# Designing a minibinder against the fluoride ion transporter CrcB

The target is the fluoride ion transporter CrcB from Bacillariophyta.

Target sequence: MSAADACAIGVGAVCGALSRYQVGRVAADKIAKNEKLQAFAGWHTAGINVAGSFALGAITAFPSSPLSLGDPGIRPAVKTLSLSKPTSLQHRIHLSPRTKLMLGIGFCGSFTTFSTYSVDIMNMIHKGETAKACAYGFTNNAAGVIAAFAGYAIVRKFFRF

Starting binder, the first baseline: HHHHHHHHSPFEKALSLLSFFFSFRVKLASYFLEFVLKDREEEGASDEEAELAKPFFFALVAS

Predicted starting complex, target first:
Amino acid sequence: MSAADACAIGVGAVCGALSRYQVGRVAADKIAKNEKLQAFAGWHTAGINVAGSFALGAITAFPSSPLSLGDPGIRPAVKTLSLSKPTSLQHRIHLSPRTKLMLGIGFCGSFTTFSTYSVDIMNMIHKGETAKACAYGFTNNAAGVIAAFAGYAIVRKFFRF
Amino acid sequence: HHHHHHHHSPFEKALSLLSFFFSFRVKLASYFLEFVLKDREEEGASDEEAELAKPFFFALVAS
């Protein structure tokens, strides 16, 4: 891993962590001012984990800009078949590998939180709220990965047409 | 007063649930990775682009 890649991941991570912190502060302020929201304590964490997983899936879907490592002398028939698709602006849009690391590993990695989710599960179980813990666990995990699929599919649909 | 039955502490219950969900997430993330790799292979993606999917799989598992 190059020093530039590490720096990019670090910049993304700072921004992701600060964004998650601000969401947490807003959630805490709203709960402190409205006892009816106390029942939803912690669900902002599920929301940021699902949103972060969606973004990660979307980032994964972008084509990278590899400097040509394709086979010199690939027969024109393969390229002609590819050119049967409409040429469009989508073929010029890409995210460099470094930008993908910054956004995906850096930002989304710091924006999502496994540790807060785990503590929330432990607290719910200690309160005897096992059904709530199960629902929270399924939401953080199943909805998260489904959101990654959705983010990937939406972006890929853009580039396949 | 003596306990005659084994009890699962709240801590043990929480660990079991977290372990179950982690295994569940790994399986779901593996389906996602396979889907991504198959989709990129159909488009003729380079080995370099395919290698970028691995770090993102681990990020998805850890998120």

The structures and outcomes described here are all computed by a structure prediction model; no assay has measured them.

## Leu18 to Phe, Leu60 to Phe, Ala62 to Tyr

With these three edits, the mutant is a poorer predicted binder than the baseline, which stays. On helix 1, Leu18 touches target Tyr117, Ser118 and Ile121; Phe18 gives up Tyr117 for Met122. On helix 2, Phe60 keeps Leu56 but loses Ala148, and Tyr62 finds no steady partner. Binder Arg25 also loses its hydrogen bond to target Ser53. The larger aromatic rings probably fit less well here, though the edits cannot be separated.

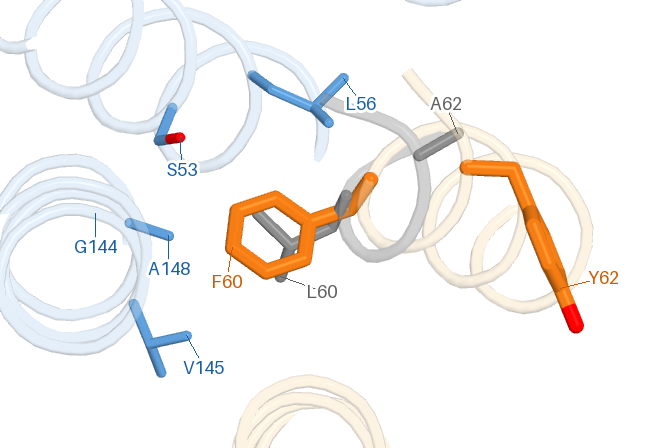
Leu60 to Phe and Ala62 to Tyr, near target Ser53, Leu56, Gly144, Val145 and Ala148; the old side chain is gray, the new one orange and the target's residues blue. Dashes in these pictures mark polar contacts in a single prediction; the description keeps to bonds found in a majority of the models.

## Lys13 to Gly, Leu17 to Ile, Phe35 to Arg, Glu49 to Tyr

Together these edits are predicted to be deleterious, and the baseline is unchanged. Phe35, on helix 1, rests against target Phe149 and Tyr152; Arg35 holds no steady contact. Gly13 nearly loses Ile125, and Ile17 swaps Ala133 and Cys134 for Ile125. Tyr49, on helix 2, has only a marginal contact with Ser64. A likely contributor is the charged side chain replacing an aromatic one beside two target aromatics.

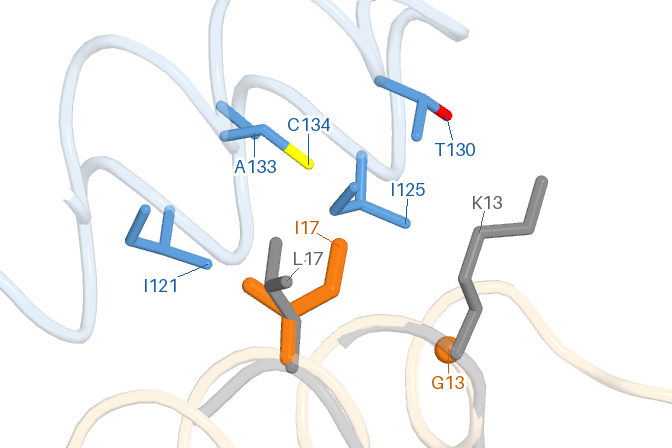
Leu17 to Ile and Lys13 to Gly, with target Ile121, Ile125, Thr130, Ala133 and Cys134.

## Lys13 to Gln, Ala14 to Val

This pair is predicted to be roughly neutral, so the baseline stays. Both positions lie early in helix 1. Gln13 still packs against target Ile125, as Lys13 does, and Val14 keeps both of Ala14's partners, Met122 and Ile125. Elsewhere, binder Glu43 gains a salt bridge with Arg160, while Phe11 loses Met122 and Leu28 loses Ala142. The preserved local contacts are consistent with the small net effect.

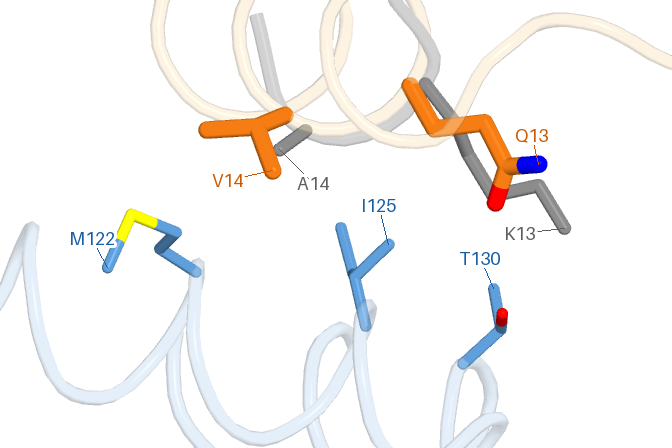
Ala14 to Val and Lys13 to Gln, with target Met122, Ile125 and Thr130.

## Leu17 to Ile, Phe32 to Ile, Phe35 to Met

The modelled interface deteriorates with these helix 1 edits, and the baseline is kept. Phe32 covers target Ala148, Phe149 and Tyr152; Ile32 reaches only Val145 and Phe149. Met35 retains Phe149 but drops Tyr152, and Ile17 again trades Ala133 and Cys134 for Ile125. Losing two aromatic rings beside Phe149 and Tyr152 probably costs packing, although Ile17 may contribute.

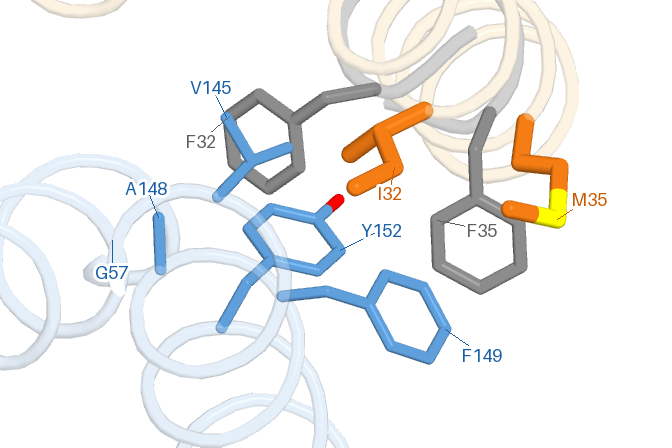
Phe32 to Ile and Phe35 to Met, with target Gly57, Val145, Ala148, Phe149 and Tyr152.

## Leu18 to Ile, Arg25 to Lys

The modelled interaction gets stronger with this pair, and the mutant becomes the new baseline. Ile18 keeps target Ser118 and Ile121 but releases Tyr117. At mid-helix 1, Arg25 hydrogen-bonds to Ser53 and the backbone of Asn140; Lys25 loses both bonds yet still packs on Asn141 and Val145. Binder Leu17 gains Ile121, and Leu60 gains Ser53. The contacts do not clearly explain the improvement, nor show which edit matters.

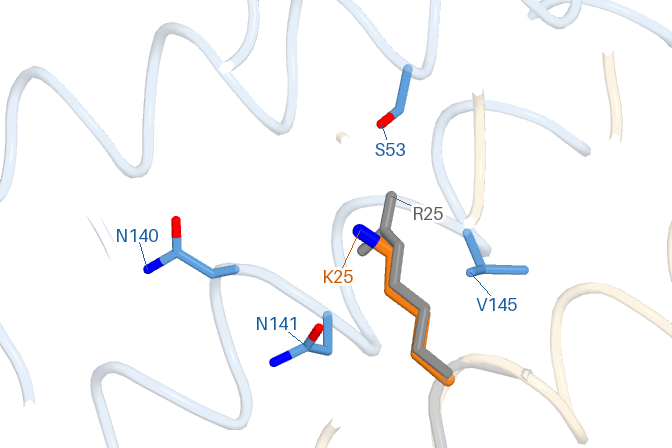
Arg25 to Lys, with target Ser53, Asn140, Asn141 and Val145.

## Arg40 to Phe, Glu49 to Asp, Phe56 to His

This mutant scores above the baseline in the prediction and replaces it. Arg40, late in helix 1, bonds to the backbone of target Thr60, Ala61 and Phe62 but sits near the like charges of Lys100 and Arg156; Phe40 packs on Tyr152 instead. On helix 2, Asp49 keeps its bond to the Ser64 backbone and adds bonds to Ser64 and Ser68. His56 gives up Leu56 and Ile59 but gains a bond to the Lys100 backbone. Relief of charge repulsion at position 40 may help, but the three edits arrive together.

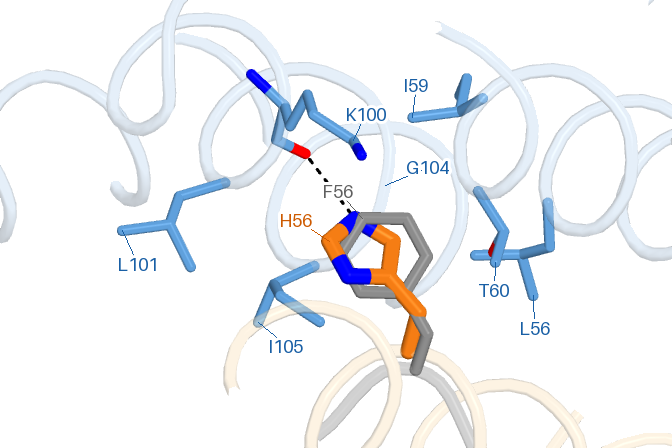
Phe56 to His, with target Leu56, Ile59, Thr60, Lys100, Leu101, Gly104 and Ile105.

## Leu17 to Ile, Phe24 to Ile, Glu43 to Asp, Ala59 to Gln

As a set, these edits are predicted to be beneficial, and they carry forward into the baseline. Asp43, at the end of helix 1, keeps the salt bridges to target Arg156 and Arg160 and adds packing on Phe161. On helix 2, Gln59 keeps Leu56 and adds Ile105 and Gly109, perhaps because its side chain is longer than alanine's. Ile17 exchanges Ala133 and Cys134 for Ile125, while Ile24 barely reaches Ala142. No single edit can take the credit.

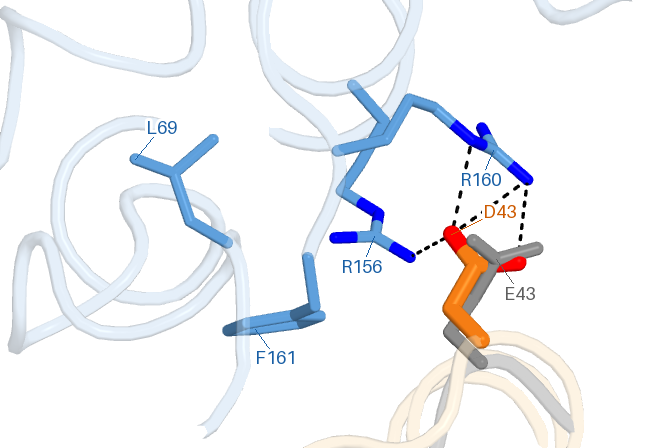
Glu43 to Asp, with target Leu69, Arg156, Arg160 and Phe161.

## Ala29 to Asn, Asp39 to Ala

This mutant is a far poorer predicted binder, and the baseline stays. Asn29 gains packing on target Val145. Asp39, by contrast, hydrogen-bonds to Tyr152 and forms salt bridges with Arg156 and Arg160; Ala39 only grazes Tyr152. Losing a negative charge that faces two arginines is the likelier cause, though the pair is not separated.

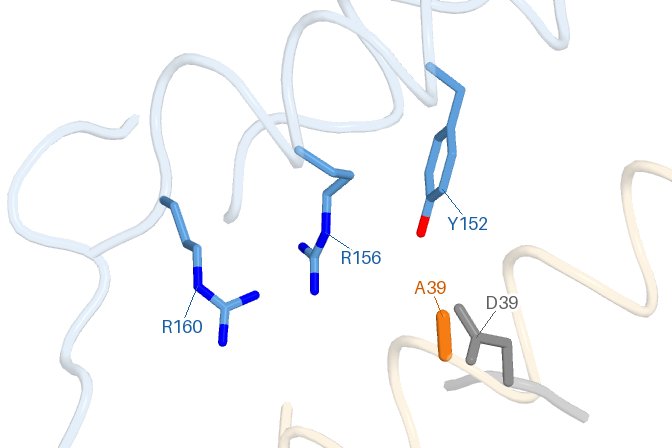
Asp39 to Ala, with target Tyr152, Arg156 and Arg160.

## Lys25 to Ser, Ala53 to Ser

The modelled interaction gets much weaker, so the baseline is retained. The model no longer places this mutant reliably, which leaves its new contacts unreadable. In the baseline, Lys25 packs on target Asn141, and Ala53, on helix 2, makes only slight contact with Thr60. Serine at position 25 is shorter and uncharged, which may matter, but such modest contacts do not account for so large a drop.

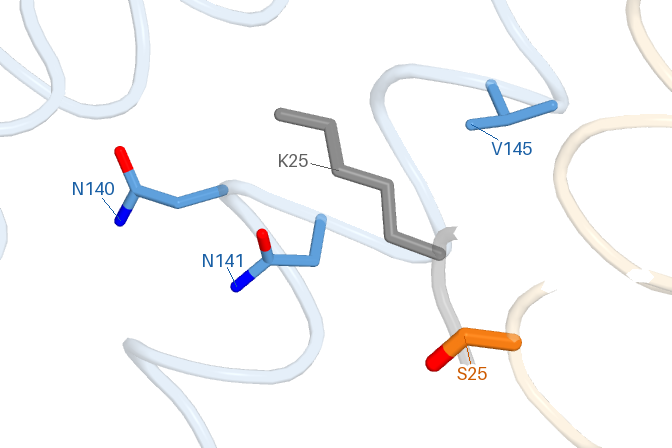
Lys25 to Ser, laid onto the earlier design's pose, with target Asn140, Asn141 and Val145.

## Asp39 to Leu, Asp43 to Glu, Leu52 to Gly

These edits are predicted to be strongly deleterious, and the baseline remains. The binder's placement is again uncertain, so only the baseline contacts are informative. There, Asp39 and Asp43 both pair with target Arg156 and Arg160, while Leu52, on helix 2, packs on Pro97 and Leu101. Leu39 cannot supply the lost charge and Gly52 has no side chain to pack; either could contribute.

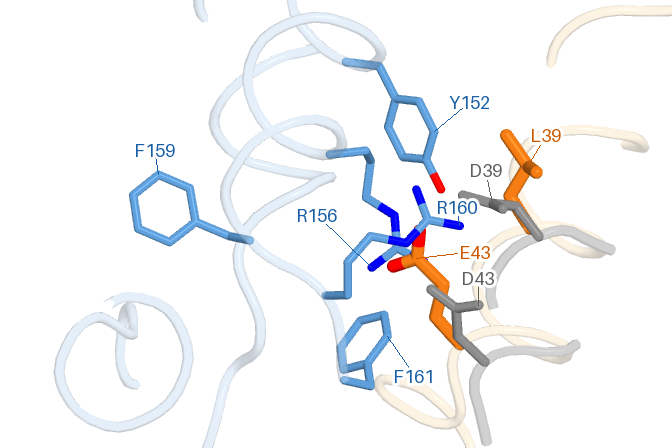
Asp39 to Leu and Asp43 to Glu, laid onto the earlier design's pose, with target Tyr152, Arg156, Phe159, Arg160 and Phe161.

## Lys25 to Arg, His56 to Phe, Gln59 to Ala

This mutant scores below the baseline in the prediction, and the baseline stays. Arg25 regains hydrogen bonds to target Ser53 and the Asn140 backbone, and adds one to the Asn141 backbone. Phe56 gains Ile59 and Thr60 but loses the bond to the Lys100 backbone, and Ala59 keeps only Leu56. The extra bonds at position 25 evidently do not rescue the set; the shorter side chain at 59 may be part of the cost.

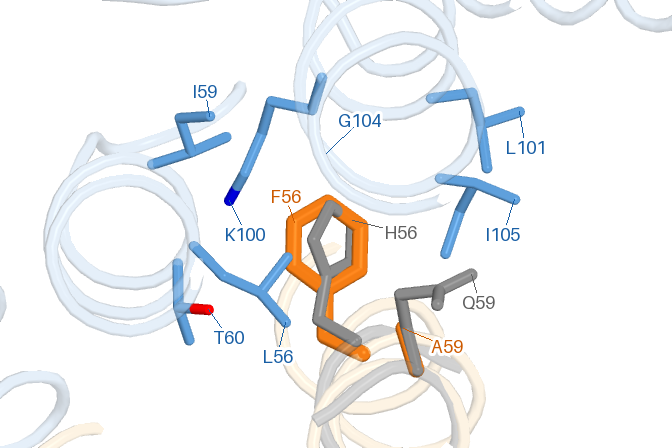
His56 to Phe and Gln59 to Ala, with target Leu56, Ile59, Thr60, Lys100, Leu101, Gly104 and Ile105.

## Phe22 to Leu, Phe40 to Tyr, Asp43 to Asn, Ser63 to Glu

The modelled interface deteriorates, leaving the baseline in place. Asn43 loses both salt bridges and barely meets target Arg156. Tyr40 bonds to the Thr60 backbone but gives up Arg156 and Phe161. At the binder's last residue, Glu63 gains a bond to Ser53, and Leu22 loses a faint contact with Phe114. Removing the charge at 43 plausibly outweighs the new bonds.

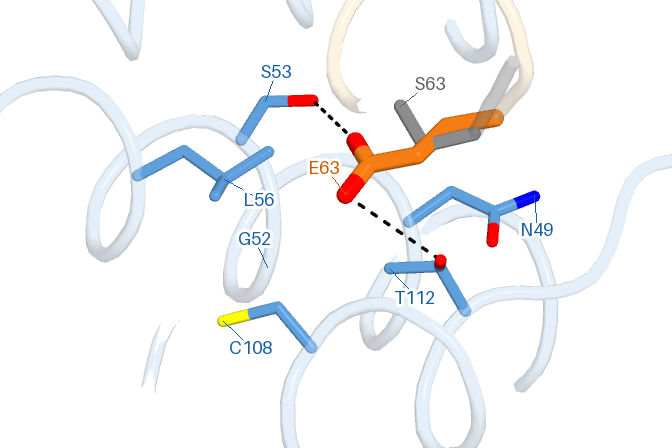
Ser63 to Glu, with target Asn49, Gly52, Ser53, Leu56, Cys108 and Thr112.

## Ile18 to Leu, Phe21 to Leu, Phe40 to Arg, Gln59 to Ala

This combination is predicted to be far worse than the baseline, which is kept. Phe21, on helix 1, packs on target Cys134, Gly137, Phe138 and Asn141; Leu21 packs only on Gly137, though its backbone bonds to Asn141. Arg40 regains backbone bonds to Thr60 and Ala61 but again lies near Lys100 and Arg156. Ala59 loses Ile105 and Gly109, and Leu18 loses Phe114. Lost aromatic packing and renewed charge repulsion may both contribute.

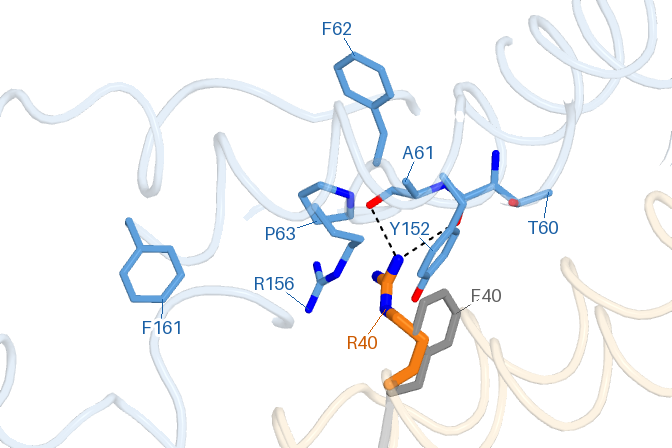
Phe40 to Arg, with target Thr60, Ala61, Phe62, Pro63, Tyr152, Arg156 and Phe161.

## Phe21 to Gly, Lys25 to Leu

The predicted binding is much weaker than the baseline's, so nothing carries forward. The model offers no dependable placement. Gly21 has no side chain to replace the baseline ring's packing on target Cys134, Gly137, Phe138 and Asn141, which is a plausible cause. Leu25 also removes a positive charge near Asn141, so the loss cannot be assigned to one edit.

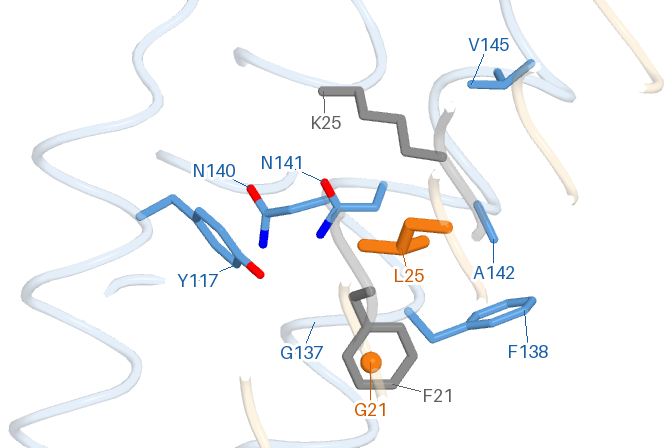
Lys25 to Leu and Phe21 to Gly, laid onto the earlier design's pose, with target Tyr117, Gly137, Phe138, Asn140, Asn141, Ala142 and Val145.

## Phe21 to Ser, Ala53 to Tyr, His56 to Thr, Leu60 to Arg

The mutant is a far poorer predicted binder, and the baseline holds. Its pose is too uncertain to read contacts from. In the baseline, Phe21 fills its usual site, His56 bonds to the target's Lys100 backbone, and Leu60 packs on Ser53, Leu56 and Ala148. Small, polar Ser21 and charged Arg60 both suit greasy surroundings poorly, but their shares are unknown.

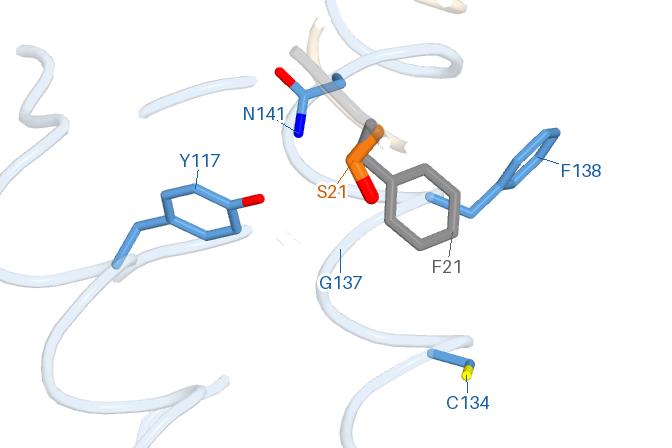
Phe21 to Ser, with target Tyr117, Cys134, Gly137, Phe138 and Asn141.

## Ile18 to Leu, Phe32 to His, Leu52 to Phe, His56 to Tyr

This set is predicted to be deleterious, and the baseline stays. His32 still touches target Ala148, Phe149 and Tyr152, as Phe32 does. Phe52 leaves Pro97 and Leu101 for Thr60 and Lys100. Tyr56 loses its bond to the Lys100 backbone and its packing on Gly104 and Ile105. Leu18 gains Tyr117 but loses Phe114. The displaced helix 2 contacts may explain part of the decline.

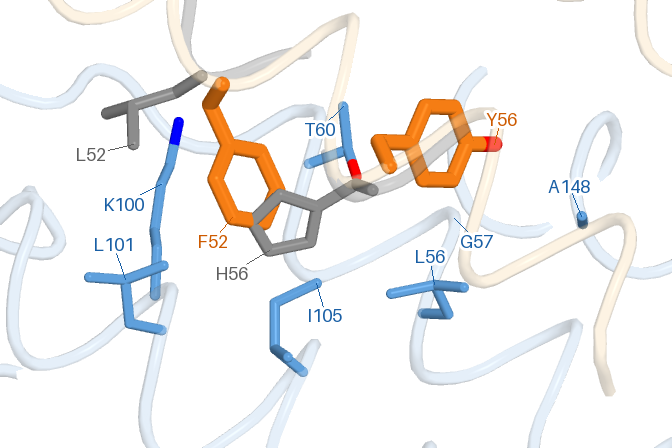
His56 to Tyr and Leu52 to Phe, with target Leu56, Gly57, Thr60, Lys100, Leu101, Ile105 and Ala148.

## Phe21 to Val, Leu60 to Glu, Ala62 to Lys

The modelled interaction becomes far weaker, and the baseline is unchanged. The mutant has no trustworthy placement. Val21 is smaller than phenylalanine and lacks its ring, while Glu60 puts a charge where Leu60 packs on target Leu56 and Ala148. Either change could hurt; Ala62 only grazes Phe114 beforehand.

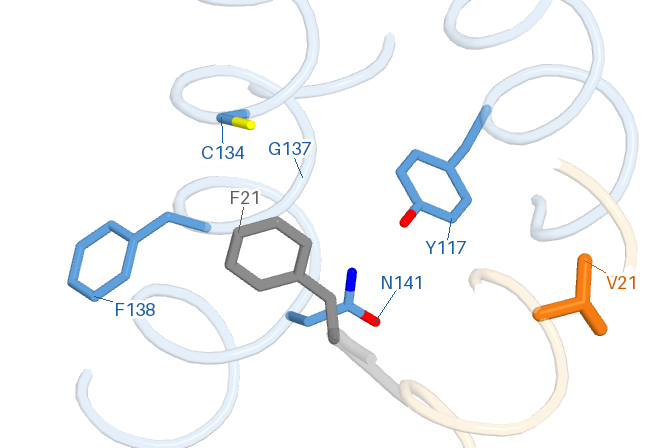
Phe21 to Val, laid onto the earlier design's pose, with target Tyr117, Cys134, Gly137, Phe138 and Asn141.

## The best design overall

The best predicted binder is the baseline carrying Ile17, Ile18, Ile24, Lys25, Phe40, Asp43, Asp49, His56 and Gln59. It scores far above the starting design, and its modelled interface is confident.

Final sequence: HHHHHHHHSPFEKALSIISFFFSIKVKLASYFLEFVLKDFEEDGASDEDAELAKPHFFQLVAS

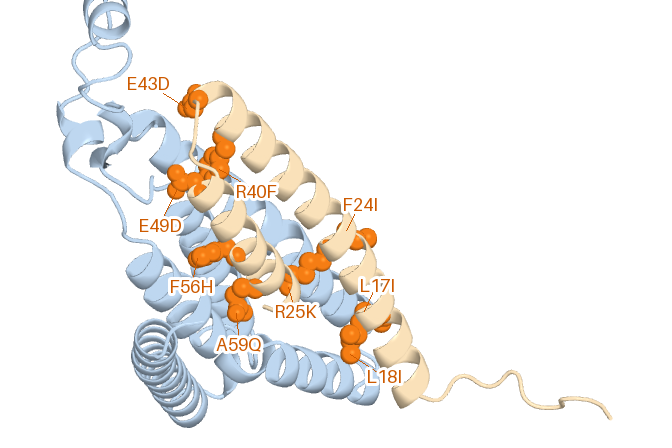
The whole final complex, with the target pale blue, the binder pale orange and the side chains that differ from the start shown as orange spheres.

## What this target wants from a binder

The predictions favor a helix 1 that presents aromatic side chains along the target's greasy surface. Phe21 serves Cys134, Gly137, Phe138 and Asn141, and every mutant replacing it falls far behind, always with other edits present. Phe32 and Phe35 sit by Phe149 and Tyr152; their replacements also appear only in weaker sets. Isoleucine is favored at 18, while at 17 its value depends on the accompanying edits.

Near the end of helix 1, the target's Arg156 and Arg160 call for negative charge. Asp39 and Asp43 supply it, and sets that neutralize either one do worse. Phe40 is preferred over arginine, which lies near like charges, and over tyrosine in the one set tried. Lysine is favored at 25, even though arginine makes more hydrogen bonds, so counting bonds is a poor guide there.

On helix 2, the favored pattern is Asp49 at Ser64, leucine at 52 and 60 for greasy packing, His56 at the Lys100 backbone and Gln59 across Leu56, Ile105 and Gly109. The things to avoid are charge at 60, glycine at 52, and loss of the ring at 21 or of the acids at 39 and 43. Most of these edits were tested in company, so each preference is a computed tendency, and single-edit mutants would sharpen it.